Side-chain swaps in an antibody Fv against a bacterial glutathione S-transferase domain protein

Target sequence: MDEPIYKILADAAYEAAKSEGRFLGTSDDLRDGFIHFSAGHQVAETLAKHYAGQEDLVLLAIDPNRLGEALKWEESRGGDLFPHLYAPLDLDAIVAEAPLDLDDDNRHILPEGIA

Starting Fv: VH: EVKLHQSGAELVNPGASVKISCKAPGYTSTPPLSEWVKQRPGHGLEWIGEIWPPVDEVNYNEKFKDKATFTADTSSNTAYMQLSSLTSDDSAVYYCAKQAFGYWGQGTTVTVSS VL: DIELTQSPSSMYASLGERVTITCKASQDIYGIVNWFQQKPGKSPKTLIYHADELLDGVPSRFSGSGSGQDYSLIISSLEFEDMGIYYCLQYSPARSTFGGGTKLELK

Structure prediction before any mutation:
Amino acid sequence: MDEPIYKILADAAYEAAKSEGRFLGTSDDLRDGFIHFSAGHQVAETLAKHYAGQEDLVLLAIDPNRLGEALKWEESRGGDLFPHLYAPLDLDAIVAEAPLDLDDDNRHILPEGIA
Amino acid sequence: EVKLHQSGAELVNPGASVKISCKAPGYTSTPPLSEWVKQRPGHGLEWIGEIWPPVDEVNYNEKFKDKATFTADTSSNTAYMQLSSLTSDDSAVYYCAKQAFGYWGQGTTVTVSS
Amino acid sequence: DIELTQSPSSMYASLGERVTITCKASQDIYGIVNWFQQKPGKSPKTLIYHADELLDGVPSRFSGSGSGQDYSLIISSLEFEDMGIYYCLQYSPARSTFGGGTKLELK
């Protein structure tokens, strides 16, 4: 399996996706017309820039081999390549989940091995 | 500024079909989620549905399920909507849109003759 | 389906006047509301994403607010080029809904 890619979601959005049987994207994903993911080394910056201080978040690890040709690595902020999925996300592609709790400095605690 | 380009106006007979195209040349090579909208003269905007072009996954407004068919050609970055079994109620301007309706096509007028 | 009710359906206002257009949803839409302006013979133009995020190039006299079921588009000081029809839209998974529109005309 290639290195996982990651999605940061509100707990409520993940519960809604489980009820629906698939994930169609966050409001930001729908605005852009594709589902945003992060590579492992991009997760910390994404949390700091877009989710600072937010509670009730979950980190989902996704198997990129399950996403097929609709997964594209494209330039985004800073010129780095980010994984974008031009399709709904099948929940079968999620291989792990972990809560994103805040530490004493109001920063999210990442699972070991994310970097 | 990048705009979506739609195919030209159509004058058609009742019972015929038309196919409207929507091309986005300023986007990435992969076409994003695409939306289709109807506006009858003197009426508001009505959502027809959407397509994820690379996978041909479609979601239709139930009202249009038997009227509209979405397809796409990812190599040309073009989305299509076919309207079938046309009646006078189908005479309208049809829009494509992308990125949560942040970008709109110029519209395609379809006129169904009597 | 989620219904959006816009008020008023039409109105007249003077140059320099503060204009408020409302959009009421049949259920909570969590701020996932966009606002559009449509001038005669033209396609819609997006003004605001997500209730209050003004798009680049949209004049600062436009603003949006609201939460839950109740949302507003505000023009702080009406200008001649602001006349047209204004629509709200909500987007939920696989289903988008437009409001009925508000026609804004100058006195």

The site on this bacterial protein combined a helical stretch around Ser27, Leu30 and Arg31 with nearby loops carrying Arg22, Gly33 and Tyr86 to Pro88. The light chain started mostly on the helical side and the heavy chain mostly on the loops. H: and L: mark the binder's heavy and light chains, unprefixed residues are the target's, and numbering runs sequentially along each chain. All structures and binding effects here were computed, not measured.

The L:Ile32Leu variant was predicted to bind far more weakly than the starting design. In CDR-L1, the isoleucine had rested against Ser27. Leucine merely moves a branch, yet no reliable pose emerged, hinting at a position sensitive to shape.

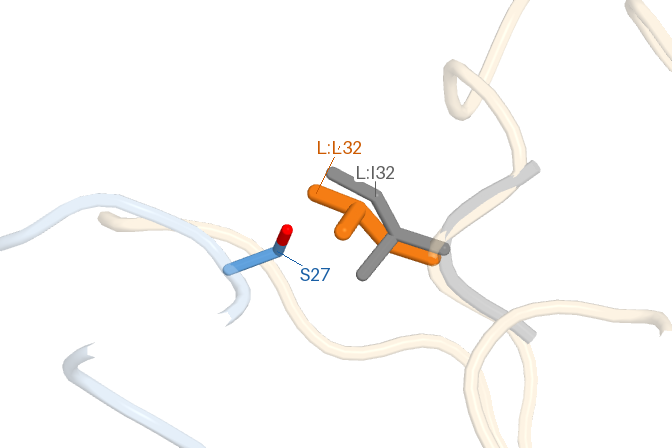
L:Ile32Leu laid onto the earlier pose near Ser27, with the old side chain gray, the new one orange and target residues blue. Each close-up shows one of several predicted models, with close polar atoms joined by dashes; only those that persist from model to model count as bonds in the text.

With L:Tyr49Phe and L:Pro93Gln, predicted affinity fell sharply. The framework tyrosine had lain against Arg31 and the CDR-L3 proline against Leu24, and the variant could not be placed with confidence. Either the lost hydroxyl or a looser loop could have been responsible.

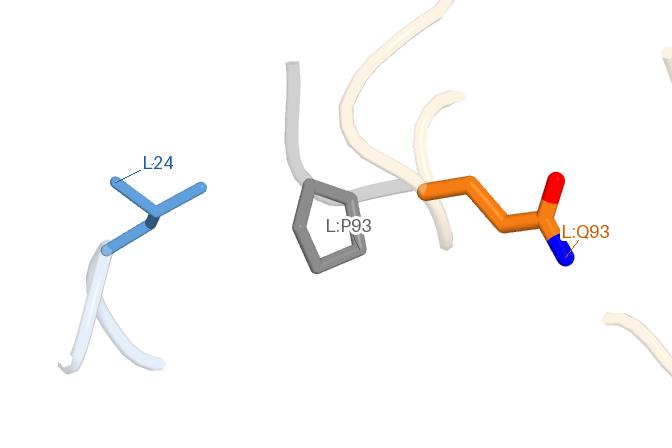
L:Pro93Gln laid onto the earlier pose beside Leu24.

With H:Pro54Met in place, the Fv was expected to bind far better, and this became the current lead. Proline at this CDR-H2 position had touched only Tyr86, while methionine kept that contact and added Ala70. Its long, flexible, nonpolar side chain probably bridged the two.

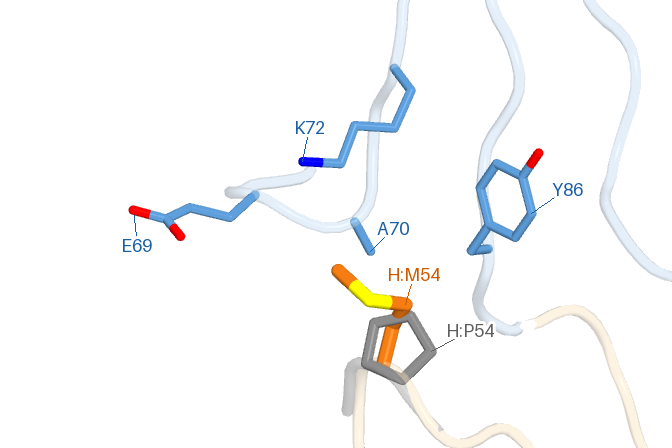
H:Pro54Met with Glu69, Ala70, Lys72 and Tyr86.

A variant carrying H:Met54Ile and L:Tyr49Gly was predicted to bind less strongly than the current lead. The shorter, branched isoleucine met Glu69 and Ala70 but let go of Tyr86. Glycine gave up the tyrosine's packing on Arg31, although L:His50 gained a hydrogen bond to that arginine. Either loss could have mattered.

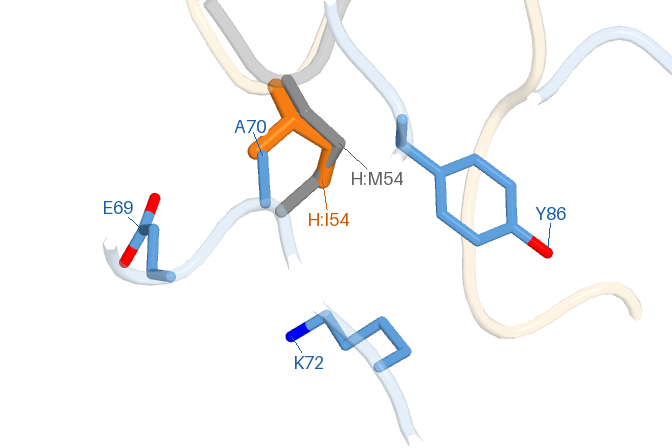
H:Met54Ile with Glu69, Ala70, Lys72 and Tyr86.

L:Ile32Trp brought a large drop in computed affinity. Isoleucine had contacted Ser27, whereas tryptophan found no lasting partner, so extra nonpolar bulk apparently did not suit this spot.

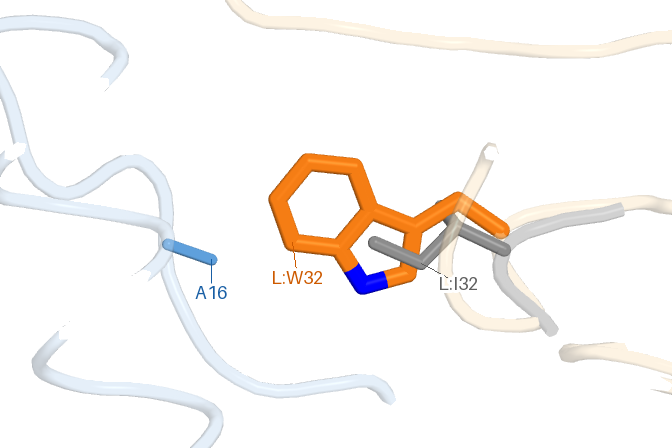
L:Ile32Trp near Ala16, with the old binder laid onto the new pose.

With L:Tyr91Phe, modelled binding looked about the same, and the lead stayed unchanged. Both rings packed against Ser27 and Leu30 from CDR-L3, suggesting that the hydroxyl contributed little.

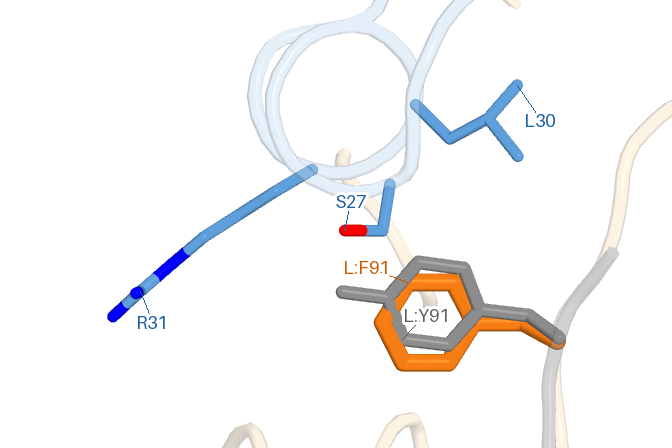
L:Tyr91Phe with Ser27, Leu30 and Arg31.

The variant combining H:Thr30Ile and H:Ala100Trp was predicted to bind much more weakly than the current lead. The CDR-H1 threonine had touched Lys72 and Tyr86. The CDR-H3 alanine had sat against Arg31, its backbone hydrogen bonded to that of Leu30. No dependable pose remained. Such a close approach may leave no room for tryptophan, though the swaps were not tested separately.

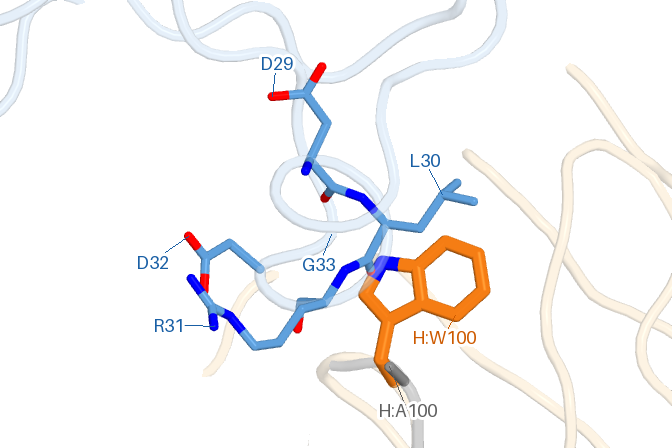
H:Ala100Trp laid onto the earlier pose among Asp29, Leu30, Arg31, Asp32 and Gly33.

After H:Pro32Leu and L:Tyr49Glu, predicted affinity decreased. Leucine kept the proline's contact with Gly33 and added Tyr86, glutamate formed a salt bridge with Arg31, and H:Gln99 gained a hydrogen bond to the Arg31 backbone. However, H:Thr30 left Lys72, and H:Leu33 lost its packing and backbone hydrogen bond with Gly33. The disturbance to CDR-H1 may have outweighed the gains.

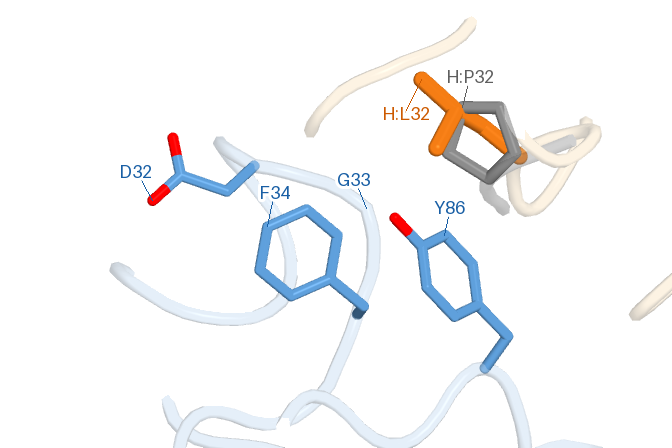
H:Pro32Leu with Asp32, Gly33, Phe34 and Tyr86.

With H:Pro31Arg, H:Val55Ile and L:Leu55Glu together, the Fv was expected to bind better, and all three were carried forward. The proline had only grazed Tyr86. Arginine packed against Tyr86 and Lys72 and formed a salt bridge with Glu74, which plausibly offset the like charge of Lys72. Isoleucine kept the valine's contact with Ala87, and glutamate brushed Arg31 where leucine had made no steady contact.

The pose also shifted. H:Gln99 gained Gly33 and a hydrogen bond to the Arg31 backbone, and H:Ala100 settled against Leu30, while H:Thr30 left Lys72 and Tyr86 and H:Leu33 lost its backbone bond to Gly33. No single swap could be credited.

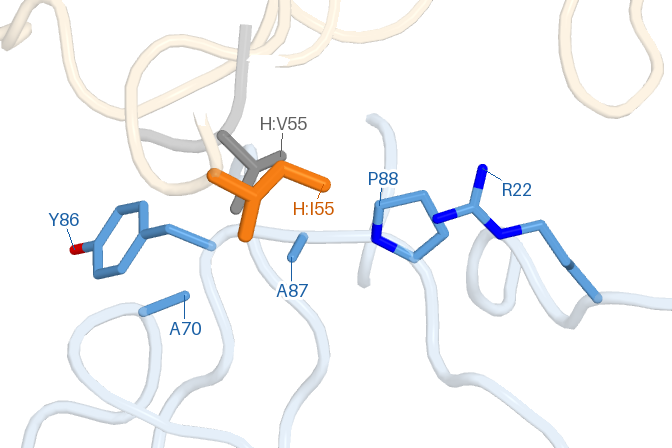
H:Val55Ile with Arg22, Ala70, Tyr86, Ala87 and Pro88.

The variant with H:Gln99Asn, L:Pro93Ser and L:Ala94Lys was predicted to bind far less strongly than the current lead. Asparagine kept the backbone hydrogen bond and Gly33 but no longer packed against Arg31 or Asp32. The proline had by now covered Glu20, Arg22 and Leu24, whereas serine only skimmed Glu20. Lysine, replacing an alanine with no steady contact, brought a positive charge against Arg22. New contacts from L:His50 to Thr26 and a salt bridge from L:Glu55 to Arg31 evidently did not compensate.

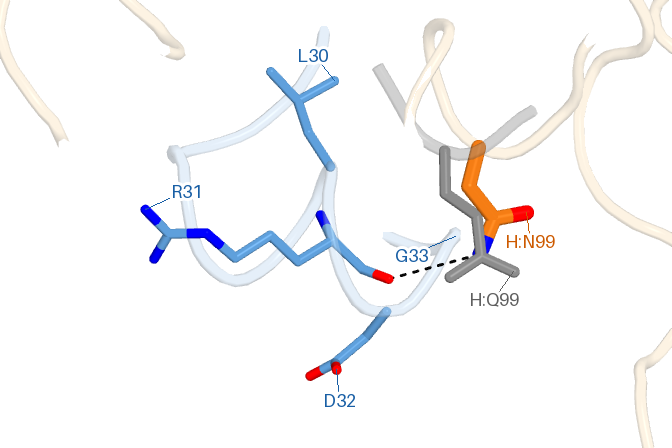
H:Gln99Asn with Leu30, Arg31, Asp32 and Gly33.

Combining H:Met54Gln, L:Ser92Phe and L:Pro93Ser cut computed affinity steeply. The pose became too uncertain to read new contacts. The swaps made the partner of Ala70 and Tyr86 polar, put a large ring where serine had just reached Glu20 and Leu24, and again removed the CDR-L3 proline. Any of these could have hurt.

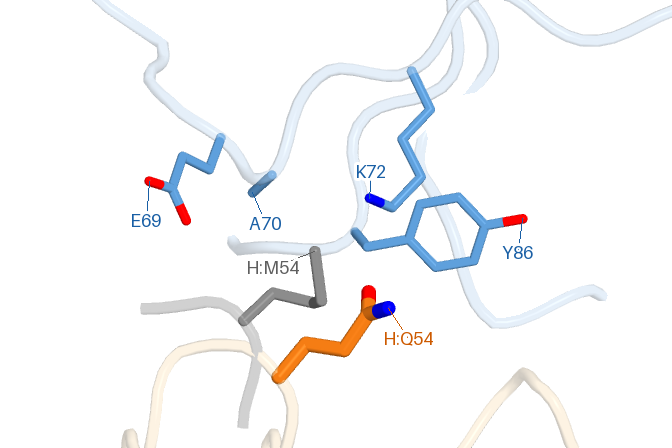
H:Met54Gln with Glu69, Ala70, Lys72 and Tyr86.

With H:Val58Ile and L:Ile32His, the Fv was modelled as binding better, and this pair joined the current lead. Neither residue at H:58 made steady contact with the target. At L:32, isoleucine had only brushed Glu20 in the shifted pose, while histidine hydrogen bonded to it. A compact polar donor may suit this position better than leucine or tryptophan, although those were tried before the shift and histidine was never tested alone.

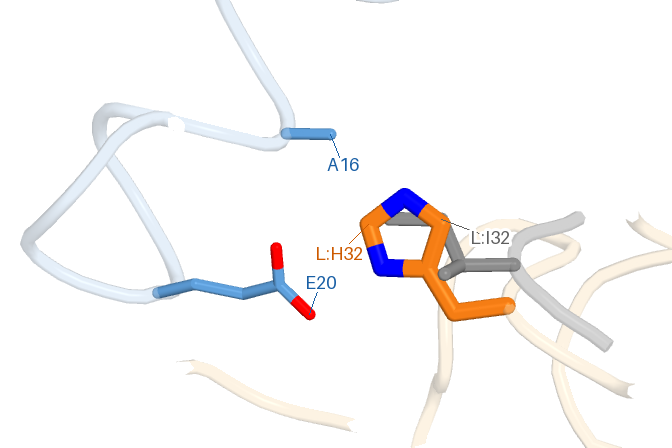
L:Ile32His with Ala16 and Glu20.

The variant pairing H:Ile55Thr with L:Pro93Phe was predicted to bind much less strongly than the current lead. Threonine only grazed Ala70 and Ala87, where isoleucine had packed against Ala87. Phenylalanine kept Glu20 but lost Arg22 and Leu24. Both swaps thus thinned existing packing, which probably outweighed new contacts from L:His50 to Leu30, L:Glu53 to Ser27 and L:Tyr91 to Leu24.

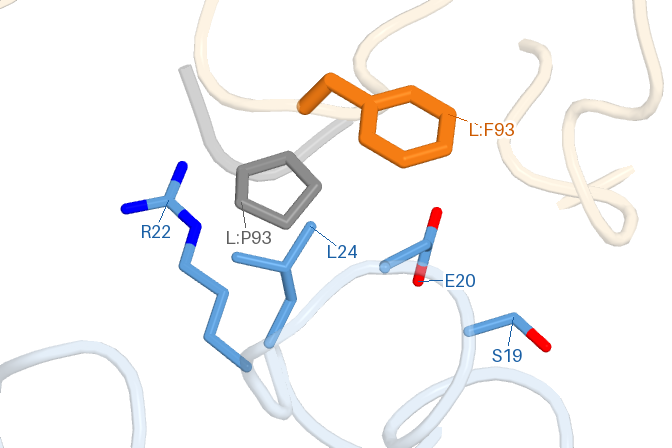
L:Pro93Phe with Ser19, Glu20, Arg22 and Leu24.

As a result of L:Tyr30Glu, predicted affinity dropped heavily. The CDR-L1 tyrosine had lain across Ala16, Ser19 and Glu20, while glutamate reached only Ala16. The likely costs were the loss of a broad ring against the helix and a negative charge near Glu20.

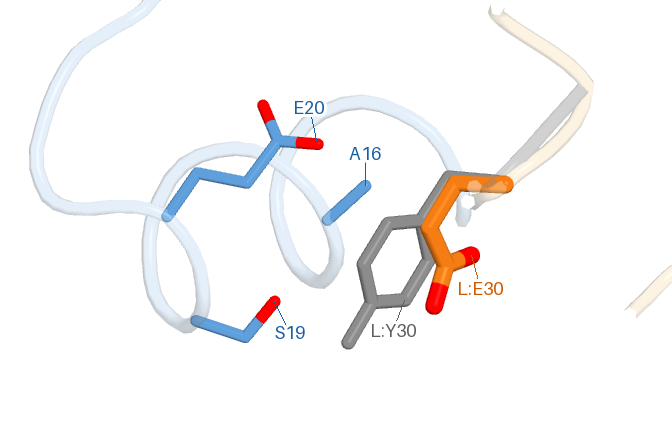
L:Tyr30Glu with Ala16, Ser19 and Glu20.

With H:Gln99Asn alone, the Fv was expected to bind about as well as the current lead, and glutamine stayed. Asparagine lost the packing on Asp32 and Gly33 but kept the hydrogen bond to the Arg31 backbone. That packing therefore seemed dispensable, and the earlier loss involving this swap more likely came from its CDR-L3 companions.

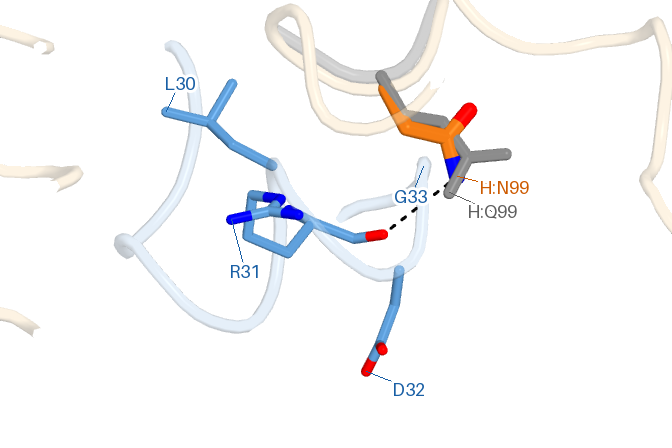
H:Gln99Asn with Leu30, Arg31, Asp32 and Gly33.

The best design overall carried H:Pro31Arg, H:Pro54Met, H:Val55Ile, H:Val58Ile, L:Ile32His and L:Leu55Glu. It had a confidently modelled interface and was predicted to bind far better than the start.

Final Fv: VH: EVKLHQSGAELVNPGASVKISCKAPGYTSTRPLSEWVKQRPGHGLEWIGEIWPMIDEINYNEKFKDKATFTADTSSNTAYMQLSSLTSDDSAVYYCAKQAFGYWGQGTTVTVSS VL: DIELTQSPSSMYASLGERVTITCKASQDIYGHVNWFQQKPGKSPKTLIYHADELEDGVPSRFSGSGSGQDYSLIISSLEFEDMGIYYCLQYSPARSTFGGGTKLELK

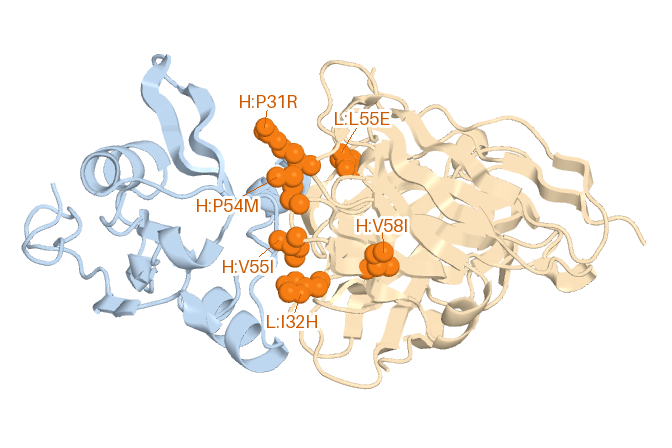
The whole final complex, with the target pale blue, the binder pale orange and side chains that differ from the start as orange spheres.

On the heavy chain, the predictions favored a long nonpolar side chain at H:54 spanning Ala70 and Tyr86, the clearest gain from a single swap. Beside it, H:Trp52 and H:Ile55 covered Ala87, and H:Glu57 paired with Arg22, though H:52 and H:57 were never varied. Arginine reaching Glu74 from H:31 belonged to a favored combination. Either amide served at H:99, and a small residue looked safest at H:100, against Leu30.

On the light chain, the predictions favored tyrosine at L:30 against the helix bearing Glu20, probably a compact hydrogen-bond donor at L:32, and tyrosine or phenylalanine at L:91 against Leu30. L:Pro93 on Glu20, Arg22 and Leu24 and L:Tyr49 on Ser27 and Arg31 looked worth keeping, since every variant replacing either fared worse, though always alongside other swaps. The predictions argued against an acid at L:30, leucine or tryptophan at L:32, and, more tentatively, polar replacements at H:54 and H:55.